Reshaping a nanobody against an anti-anti-sigma factor

The target is an anti-anti-sigma factor from Saccharopolyspora, possibly just one domain of it. The binding site is a stretch of beta sheet rich in valines, edged by loops.

Target sequence: MVSNADSPGPVPPQRGGSRRAPGPAPGALRVRVFQPGEGVVVVQVEGELDLAARNLLTGPLNEQLEAAVTVLVLDLSHVTFINSEGAAALVEARRLAEGRRTELVLVSSRAVDRLLRLLELTGRFNYAAREESSAR

Starting binder, a 119-residue nanobody: QVQLVESGGGLVQAGGSLRLSCAASGIISSILLMGWYRQAPGKERELVAGIVMLSSVTYYADSVKGRFTISRDNAKNTVYLQMNSLKPEDTAVYYCAAFNRFELDYKYWGQGTQVTVSS

Co-folded model of the target and the binder:
């Protein structure tokens, strides 16, 4: 069940070698950052990606993109709901990554794939760990 | 569990080439990243090169760009590091690593393979 009526609360800060936060309330966005090595970062996003979550995601993404990483993997595989504001956050992330010469790679989910297809944005991103067959 | 087995290390003259291989086995369907790290005596382990699985996206440490190439076999589960124009400062134990996308704070490591570059 996916809904943006339960806007998420603040997401705890996370870094490489991260501490996994407890599962959030329904609809809460959770962001974890992991750095496998210099120049590469994975940002894992869990929950619902809507307007409130967009604001919570923007800070961590900007921090990573300003750190001159070469590759940013945005793991959306645990995103259960996304709306047009969430999609706008992804487009903004792509724009910022291009400006920093960072390769942005998405790990998608069914919800994200569906919305990006509806908005005709699927071709705007690079994807990893995603085949036509569902991961669910 | 994921198991990683490196091969291809050895002794080579400066300017020479080596090709390292890393074969992965076990529960590999959720591996997000595979890559190579190295550790020279008295130094910390450092990233050399990596590949984002199923995406063709690769990344390299500045010290090896243009000389090293990471690739993977389309039949899957094996990642290669082609090392050209080797320098004595490339001497290290080279380790393969894999990151599971569900447990990103946990890395799988191979046993390491020694690369020695003589001047």
């Amino acid at each position: 069940m996916v809904s943006n009526a339960d806007s998420p609360g603040p997401v705890p800060p996370q870094r490489g070698g991260s501490r996994r936060a407890p599962g959030p309330a329904p609809g809460a966005l959770r962001v974890r950052v992991f750095q496998p090595g210099e120049g590469v970062v994975v940002v894992q996003v869990e929950g619902e990606l809507d307007l409130a979550a967009r604001n919570l995601l923007t800070g961590p993404l900007n921090e990573q993109l300003e750190a001159a990483v070469t590759v940013l993997v945005l793991d959306l595989s645990h995103v259960t709901f996304i709306n047009s504001e969430g999609a706008a956050a992804l487009v903004e992330a792509r724009r910022l990554a291009e400006g920093r010469r960072t390769e942005l790679v998405l790990v998608s989910s069914r919800a994200v794939d569906r919305l990006l297809r509806l908005l005709e944005l699927t071709g705007r991103f690079n994807y990893a760990a995603r085949e036509e067959s569902s991961a669910r | 569990q994921v198991q990683l087995v490196e091969s291809g290390g050895g002794l080579v003259q400066a300017g020479g080439s080596l090709r390292l291989s890393c074969a992965a086995s076990g529960i590999i369907s959720s591996i997000l990243l595979m890559g190579w790290y190295r550790q020279a005596p008295g130094k910390e382990r450092e990233l050399v090169a990596g590949i984002v699985m199923l995406s063709s996206v690769t990344y390299y440490a500045d010290s090896v760009k243009g000389r090293f190439t990471i690739s993977r076999d389309n039949a899957k589960n094996t990642v290669y590091l082609q090392m050209n124009s080797l320098k004595p400062e490339d001497t290290a134990v080279y380790y393969c690593a894999a990151f599971n996308r569900f447990e990103l704070d946990y890395k799988y490591w191979g046993q390491g393979t020694q690369v020695t570059v003589s001047s």

Numbering runs sequentially along each chain, without an antibody scheme. Structures and effects on binding all come from computer prediction, with nothing measured. Each mutant changes the binder and is compared with the template, the best design so far.

Problem: What does Y59M/R101T do to the starting design?

Solution: Predicted affinity falls sharply, and no reliable binding pose emerges. In the template, Y59 in CDR2 rests on target V40 and V71, while the backbone of R101 in CDR3 hydrogen-bonds to target Q44. Losing the broad aromatic ring may matter, but the two changes cannot be separated.

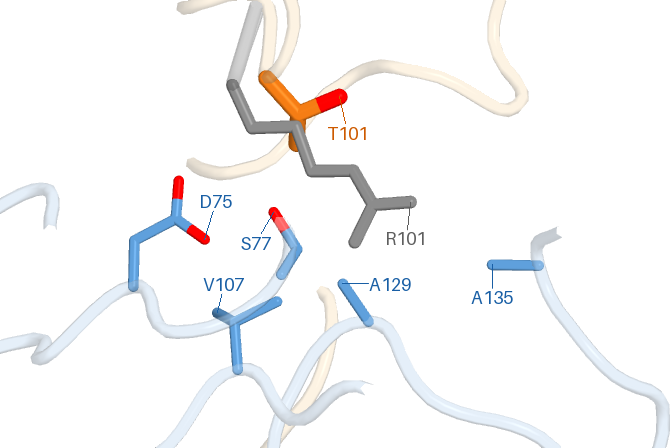
R101T, overlaid on the template's pose near target D75, S77, V107 and A129, with the old side chain gray, the new one orange and the target blue. Dashes in these pictures mark polar contacts in a single prediction; the text follows the consensus of the predictions, so the two can differ.

Problem: What happens with E103N alone, in CDR3?

Solution: This mutant also loses a dependable pose, with a steep fall in predicted affinity. The binder's E103 has no lasting contact with the target, so contacts do not explain it.

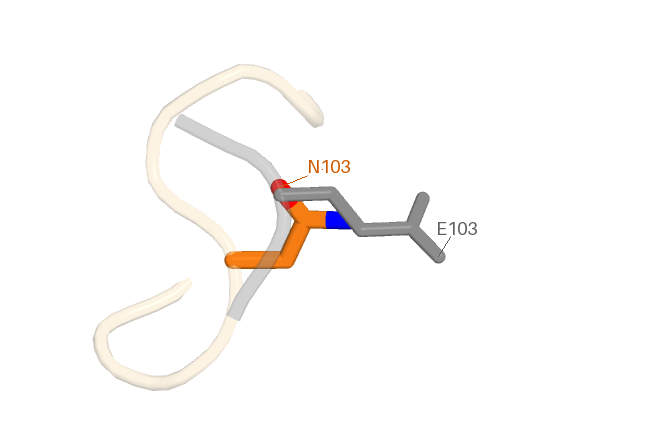
E103N, with no target residue near enough to draw.

Problem: How does L32Q/F99Y fare?

Solution: Predicted affinity falls a long way, leaving the binder's placement uncertain. L32 in CDR1 normally sits on target V42 and V73, and F99 in CDR3 on target P36. Both changes add polar groups at greasy contacts, which plausibly makes them costlier to bury.

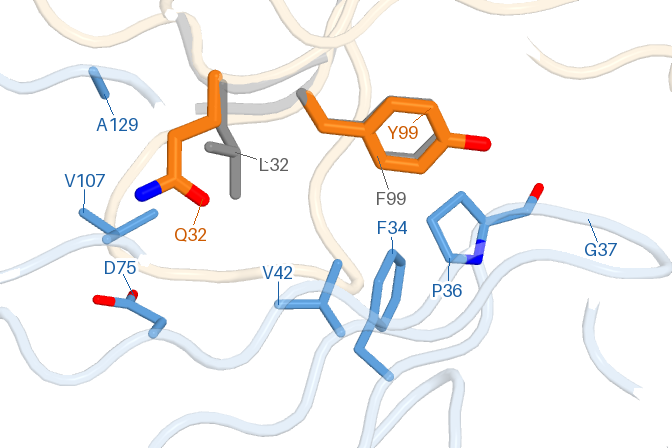
L32Q/F99Y, overlaid on the template's pose near target F34, P36 and V42.

Problem: And if F99Y is paired differently, as Y59G/F99Y?

Solution: The result is another large fall in predicted affinity, with no convincing pose. Glycine removes the side chain that covers target V40 and V71, while tyrosine adds a hydroxyl to the ring against target P36. Either could be responsible.

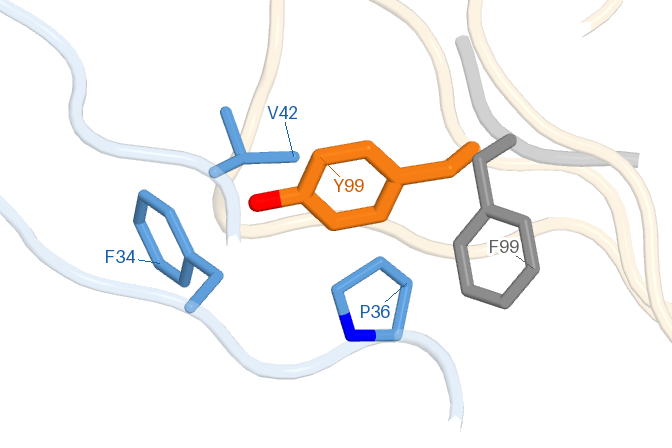
F99Y beside target F34, P36 and V42.

Problem: What comes of two smaller CDR3 residues, F99S/D105G?

Solution: Predicted affinity falls heavily, and the complex cannot be modelled with confidence. The original residues lean on target P36 and F34, respectively. Serine and glycine probably offer those rings too little surface, and glycine may also loosen the loop.

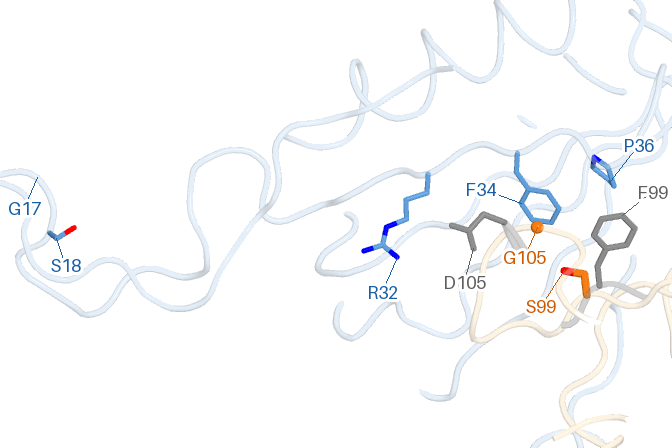
F99S/D105G near target R32, F34 and P36.

Problem: What is the effect of S55R/V57N in CDR2?

Solution: A major fall in predicted affinity comes with no settled pose. S55 lies against target A128, and V57 nestles among target V71, E103 and V105. Arginine may be too bulky for the first spot, or asparagine too polar for the second.

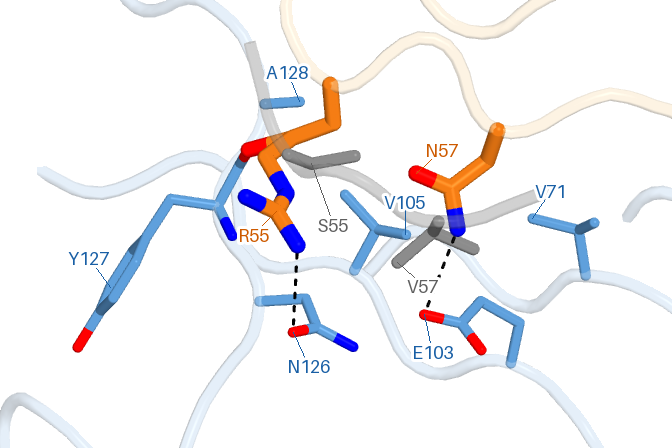
S55R/V57N near target V71, E103, V105 and A128.

Problem: How does the CDR3 pair F102S/D105E compare?

Solution: Predicted affinity rises, and this mutant becomes the template. Serine gives up the contact between F102 and target H78. Where D105 rested on target F34, glutamate only grazes target R32 and F34. The binder's V52 and L104 also lose contact with target V73 and V42, respectively, so the contacts offer no obvious reason for the gain.

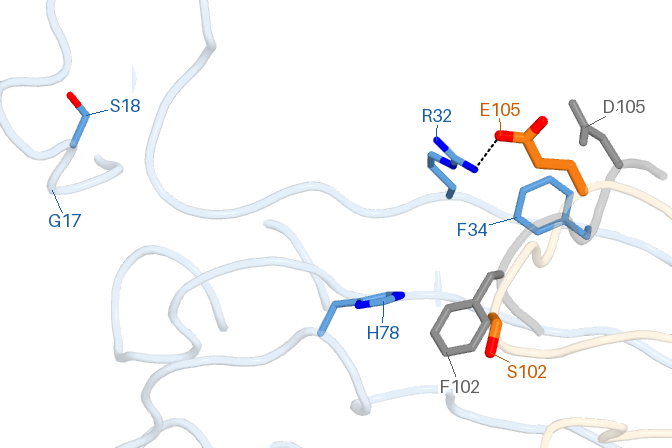
F102S/D105E near target R32, F34 and H78.

Problem: What does L104Y do in CDR3?

Solution: Predicted affinity stays about level, so the template keeps leucine. L104 touches target F34 and Q44. Tyrosine retains both, reaches target V42 and D75, and hydrogen-bonds to Q44 and D75. Elsewhere, binder V52 and Y106 gain contacts while R101 loses one. The new hydrogen bonds may only repay the cost of stripping water from polar groups.

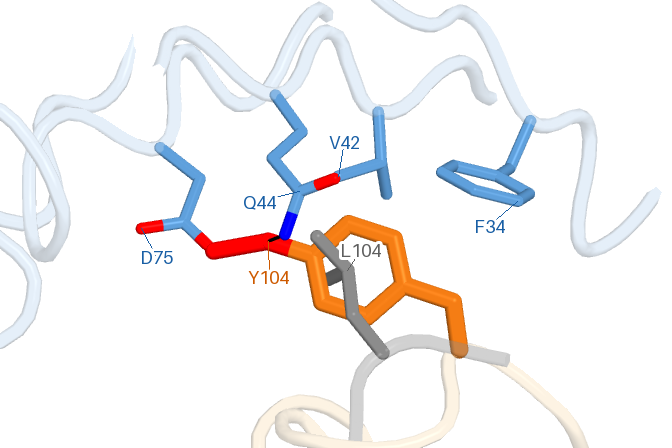
L104Y among target F34, V42, Q44 and D75.

Problem: Where does L33I/E105D lead?

Solution: Predicted affinity falls, and neither change is kept. Isoleucine at 33, in CDR1, meets target P36 just as leucine does. The restored aspartate settles back on target F34, and binder L104 regains target V42. These contacts do not account for the fall, though it fits a preference for glutamate at 105 or a poorer fit of isoleucine's branched shape.

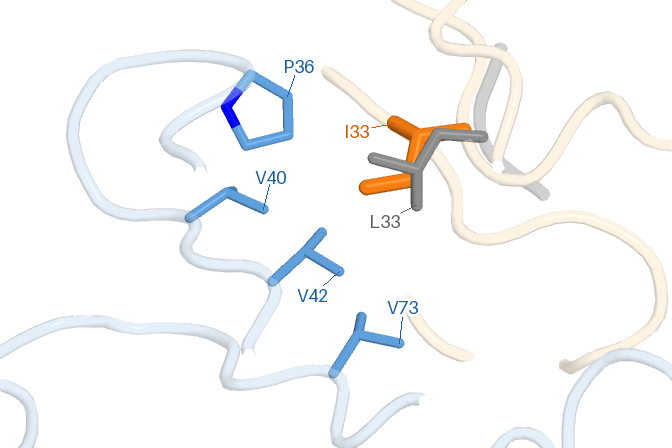
L33I near target P36, V40, V42 and V73.

Problem: What about L32R/L104H?

Solution: Down goes predicted affinity, by a wide margin, and no pose is trustworthy. In this template, L32 lies on target V73 and V107, and L104 on target F34 and Q44. Since 104 tolerates tyrosine, a charge forced against the valines is the likelier cause, though histidine is not tested alone.

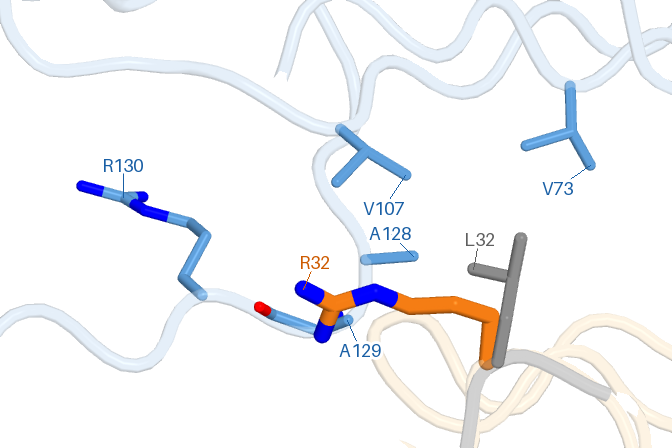
L32R, overlaid on the template's pose near target V73, V107 and A129.

Problem: What follows from reversing a charge with R101E?

Solution: Predicted affinity falls steeply, without a credible pose. The template's R101 touches target V107 and A129, hydrogen-bonds to the A129 backbone and forms a salt bridge with target E131. Glutamate would put a negative charge near target E131 and D75, so repulsion is a reasonable explanation.

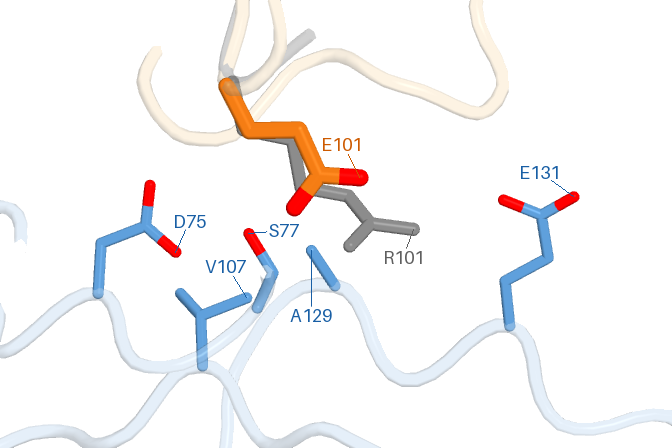
R101E, overlaid on the template's pose near target D75, V107, A129 and E131.

Problem: How do the hydrophobic changes V57I/R101F turn out?

Solution: They bring a severe fall in predicted affinity and an unresolved pose. Isoleucine adds a carbon where V57 already fits against target V71, E103 and V105. Phenylalanine replaces arginine's flexible chain and polar bonds with a rigid ring. Crowding at either position is possible.

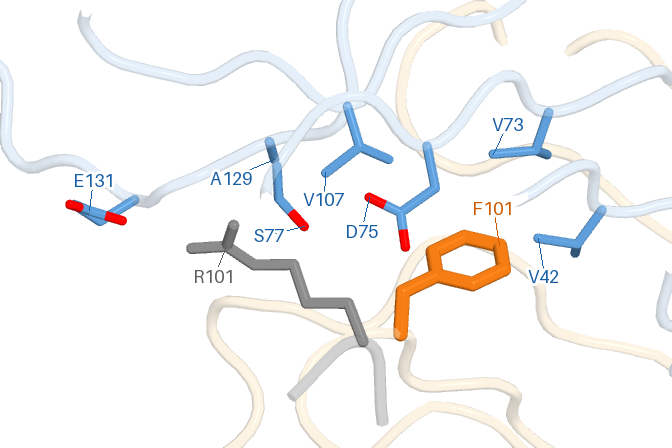
R101F near target D75, V107, A129 and E131.

Problem: What happens when L54G removes a CDR2 side chain?

Solution: Predicted affinity rises, and G54 joins the template. Leucine presses on target A129, whereas glycine just brushes target Y127, A128 and A129. Binder V52 regains target V73 and Y106 reaches target P36, although R101 leaves target V107. A smaller, more flexible residue probably lets CDR2 settle against the target.

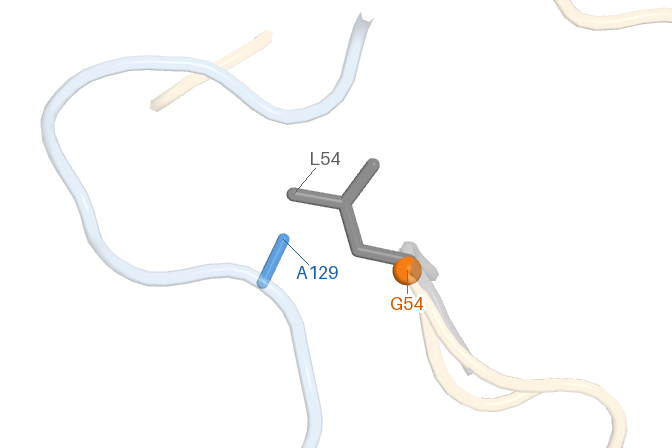
L54G beside target A129, with the leucine version overlaid on the mutant's pose.

Problem: What does L33F/R101L produce?

Solution: There is a rise in predicted affinity, and both changes carry forward. F33 keeps the contact with target P36 and adds target V40. L101 trades arginine's hydrogen bond to target A129 and contact with E131 for contacts with target V107 and R130, so a positive charge is evidently not essential here.

The pose shifts too. Binder L47 gains target V40, E105 rests on F34, and Y59 moves from V71 toward G39, while Y106 leaves P36. Better hydrophobic packing may explain the rise, but neither change can be credited alone.

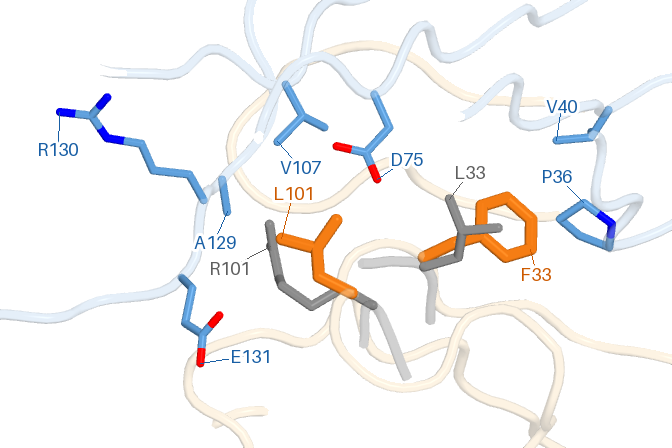
L33F/R101L near target P36, V40, V107 and R130.

Problem: How does the template respond to L32E/Y59L?

Solution: Predicted affinity falls drastically, and no firm pose remains. L32E puts a charge where leucine covers target V42 and V73. Y59L removes a ring lying on target G39 and V40, along with its hydrogen bond to the backbone of target E38. Both losses look costly.

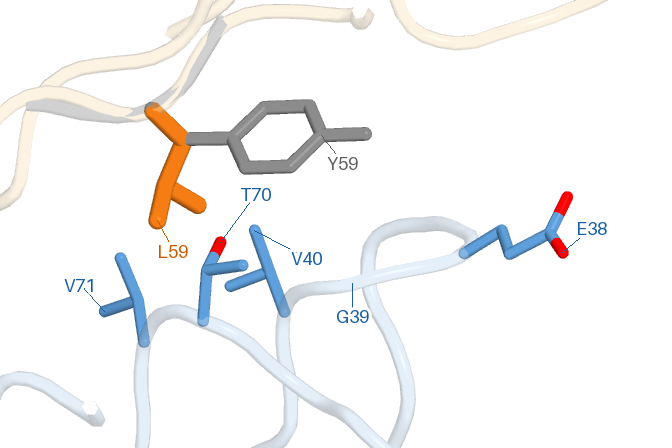
Y59L, overlaid on the template's pose near target E38, G39 and V40.

Problem: What is the result of F99M/E103N?

Solution: Predicted affinity rises, making this the new template. Methionine keeps phenylalanine's contact with target P36, and binder position 103 still has no steady partner. Binder F33 loses target V40, and L101 loses R130. Flexible methionine may suit the proline better, but the contacts do not show why. E103N alone was strongly unfavorable in the starting design, so its effect seems to depend on the surrounding sequence.

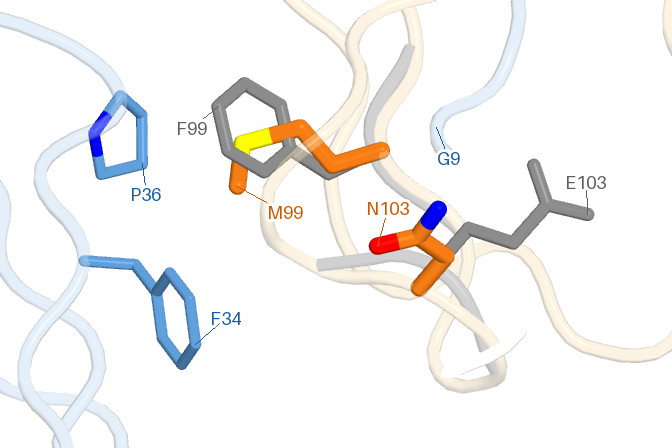
F99M/E103N near target F34 and P36, with the unchanged binder overlaid on the mutant's pose.

That mutant is the best design overall, carrying L33F/L54G/F99M/R101L/F102S/E103N/D105E. Its predicted affinity is far above that of the starting design, and its interface is modelled with confidence.

Final sequence: QVQLVESGGGLVQAGGSLRLSCAASGIISSILFMGWYRQAPGKERELVAGIVMGSSVTYYADSVKGRFTISRDNAKNTVYLQMNSLKPEDTAVYYCAAMNLSNLEYKYWGQGTQVTVSS

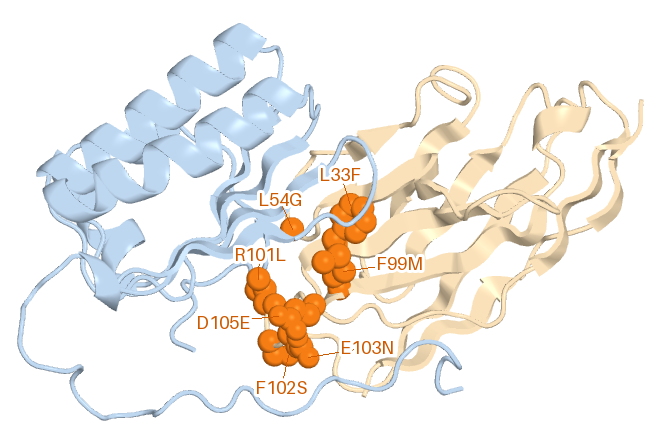
The final complex, with the target pale blue, the binder pale orange and the changed side chains as orange spheres.

The predictions favor a binder that covers this target's valines with well-fitted nonpolar side chains. Binder L32 and V52 cover target V42 and V73, V57 meets target V71 and V105, and L101 meets target V107. Target P36 is surrounded by binder F33, Y37, M99 and K107, while target F34 takes L104 and E105. Tyrosine does about as well as leucine at 104.

At the edges, the favored hydrogen bonds go to the target's backbone: binder Y37 to P36, Y59 to E38, and the backbone of M53 to A129. The predictions also prefer glycine to leucine at binder position 54, and accept a small serine at 102.

The clearest thing to avoid is a negative charge at binder position 101. Polar or charged residues at 32, replacements for V57 or Y59, and serine or tyrosine at 99 also go with much weaker predicted binding, though all were tried only alongside another change.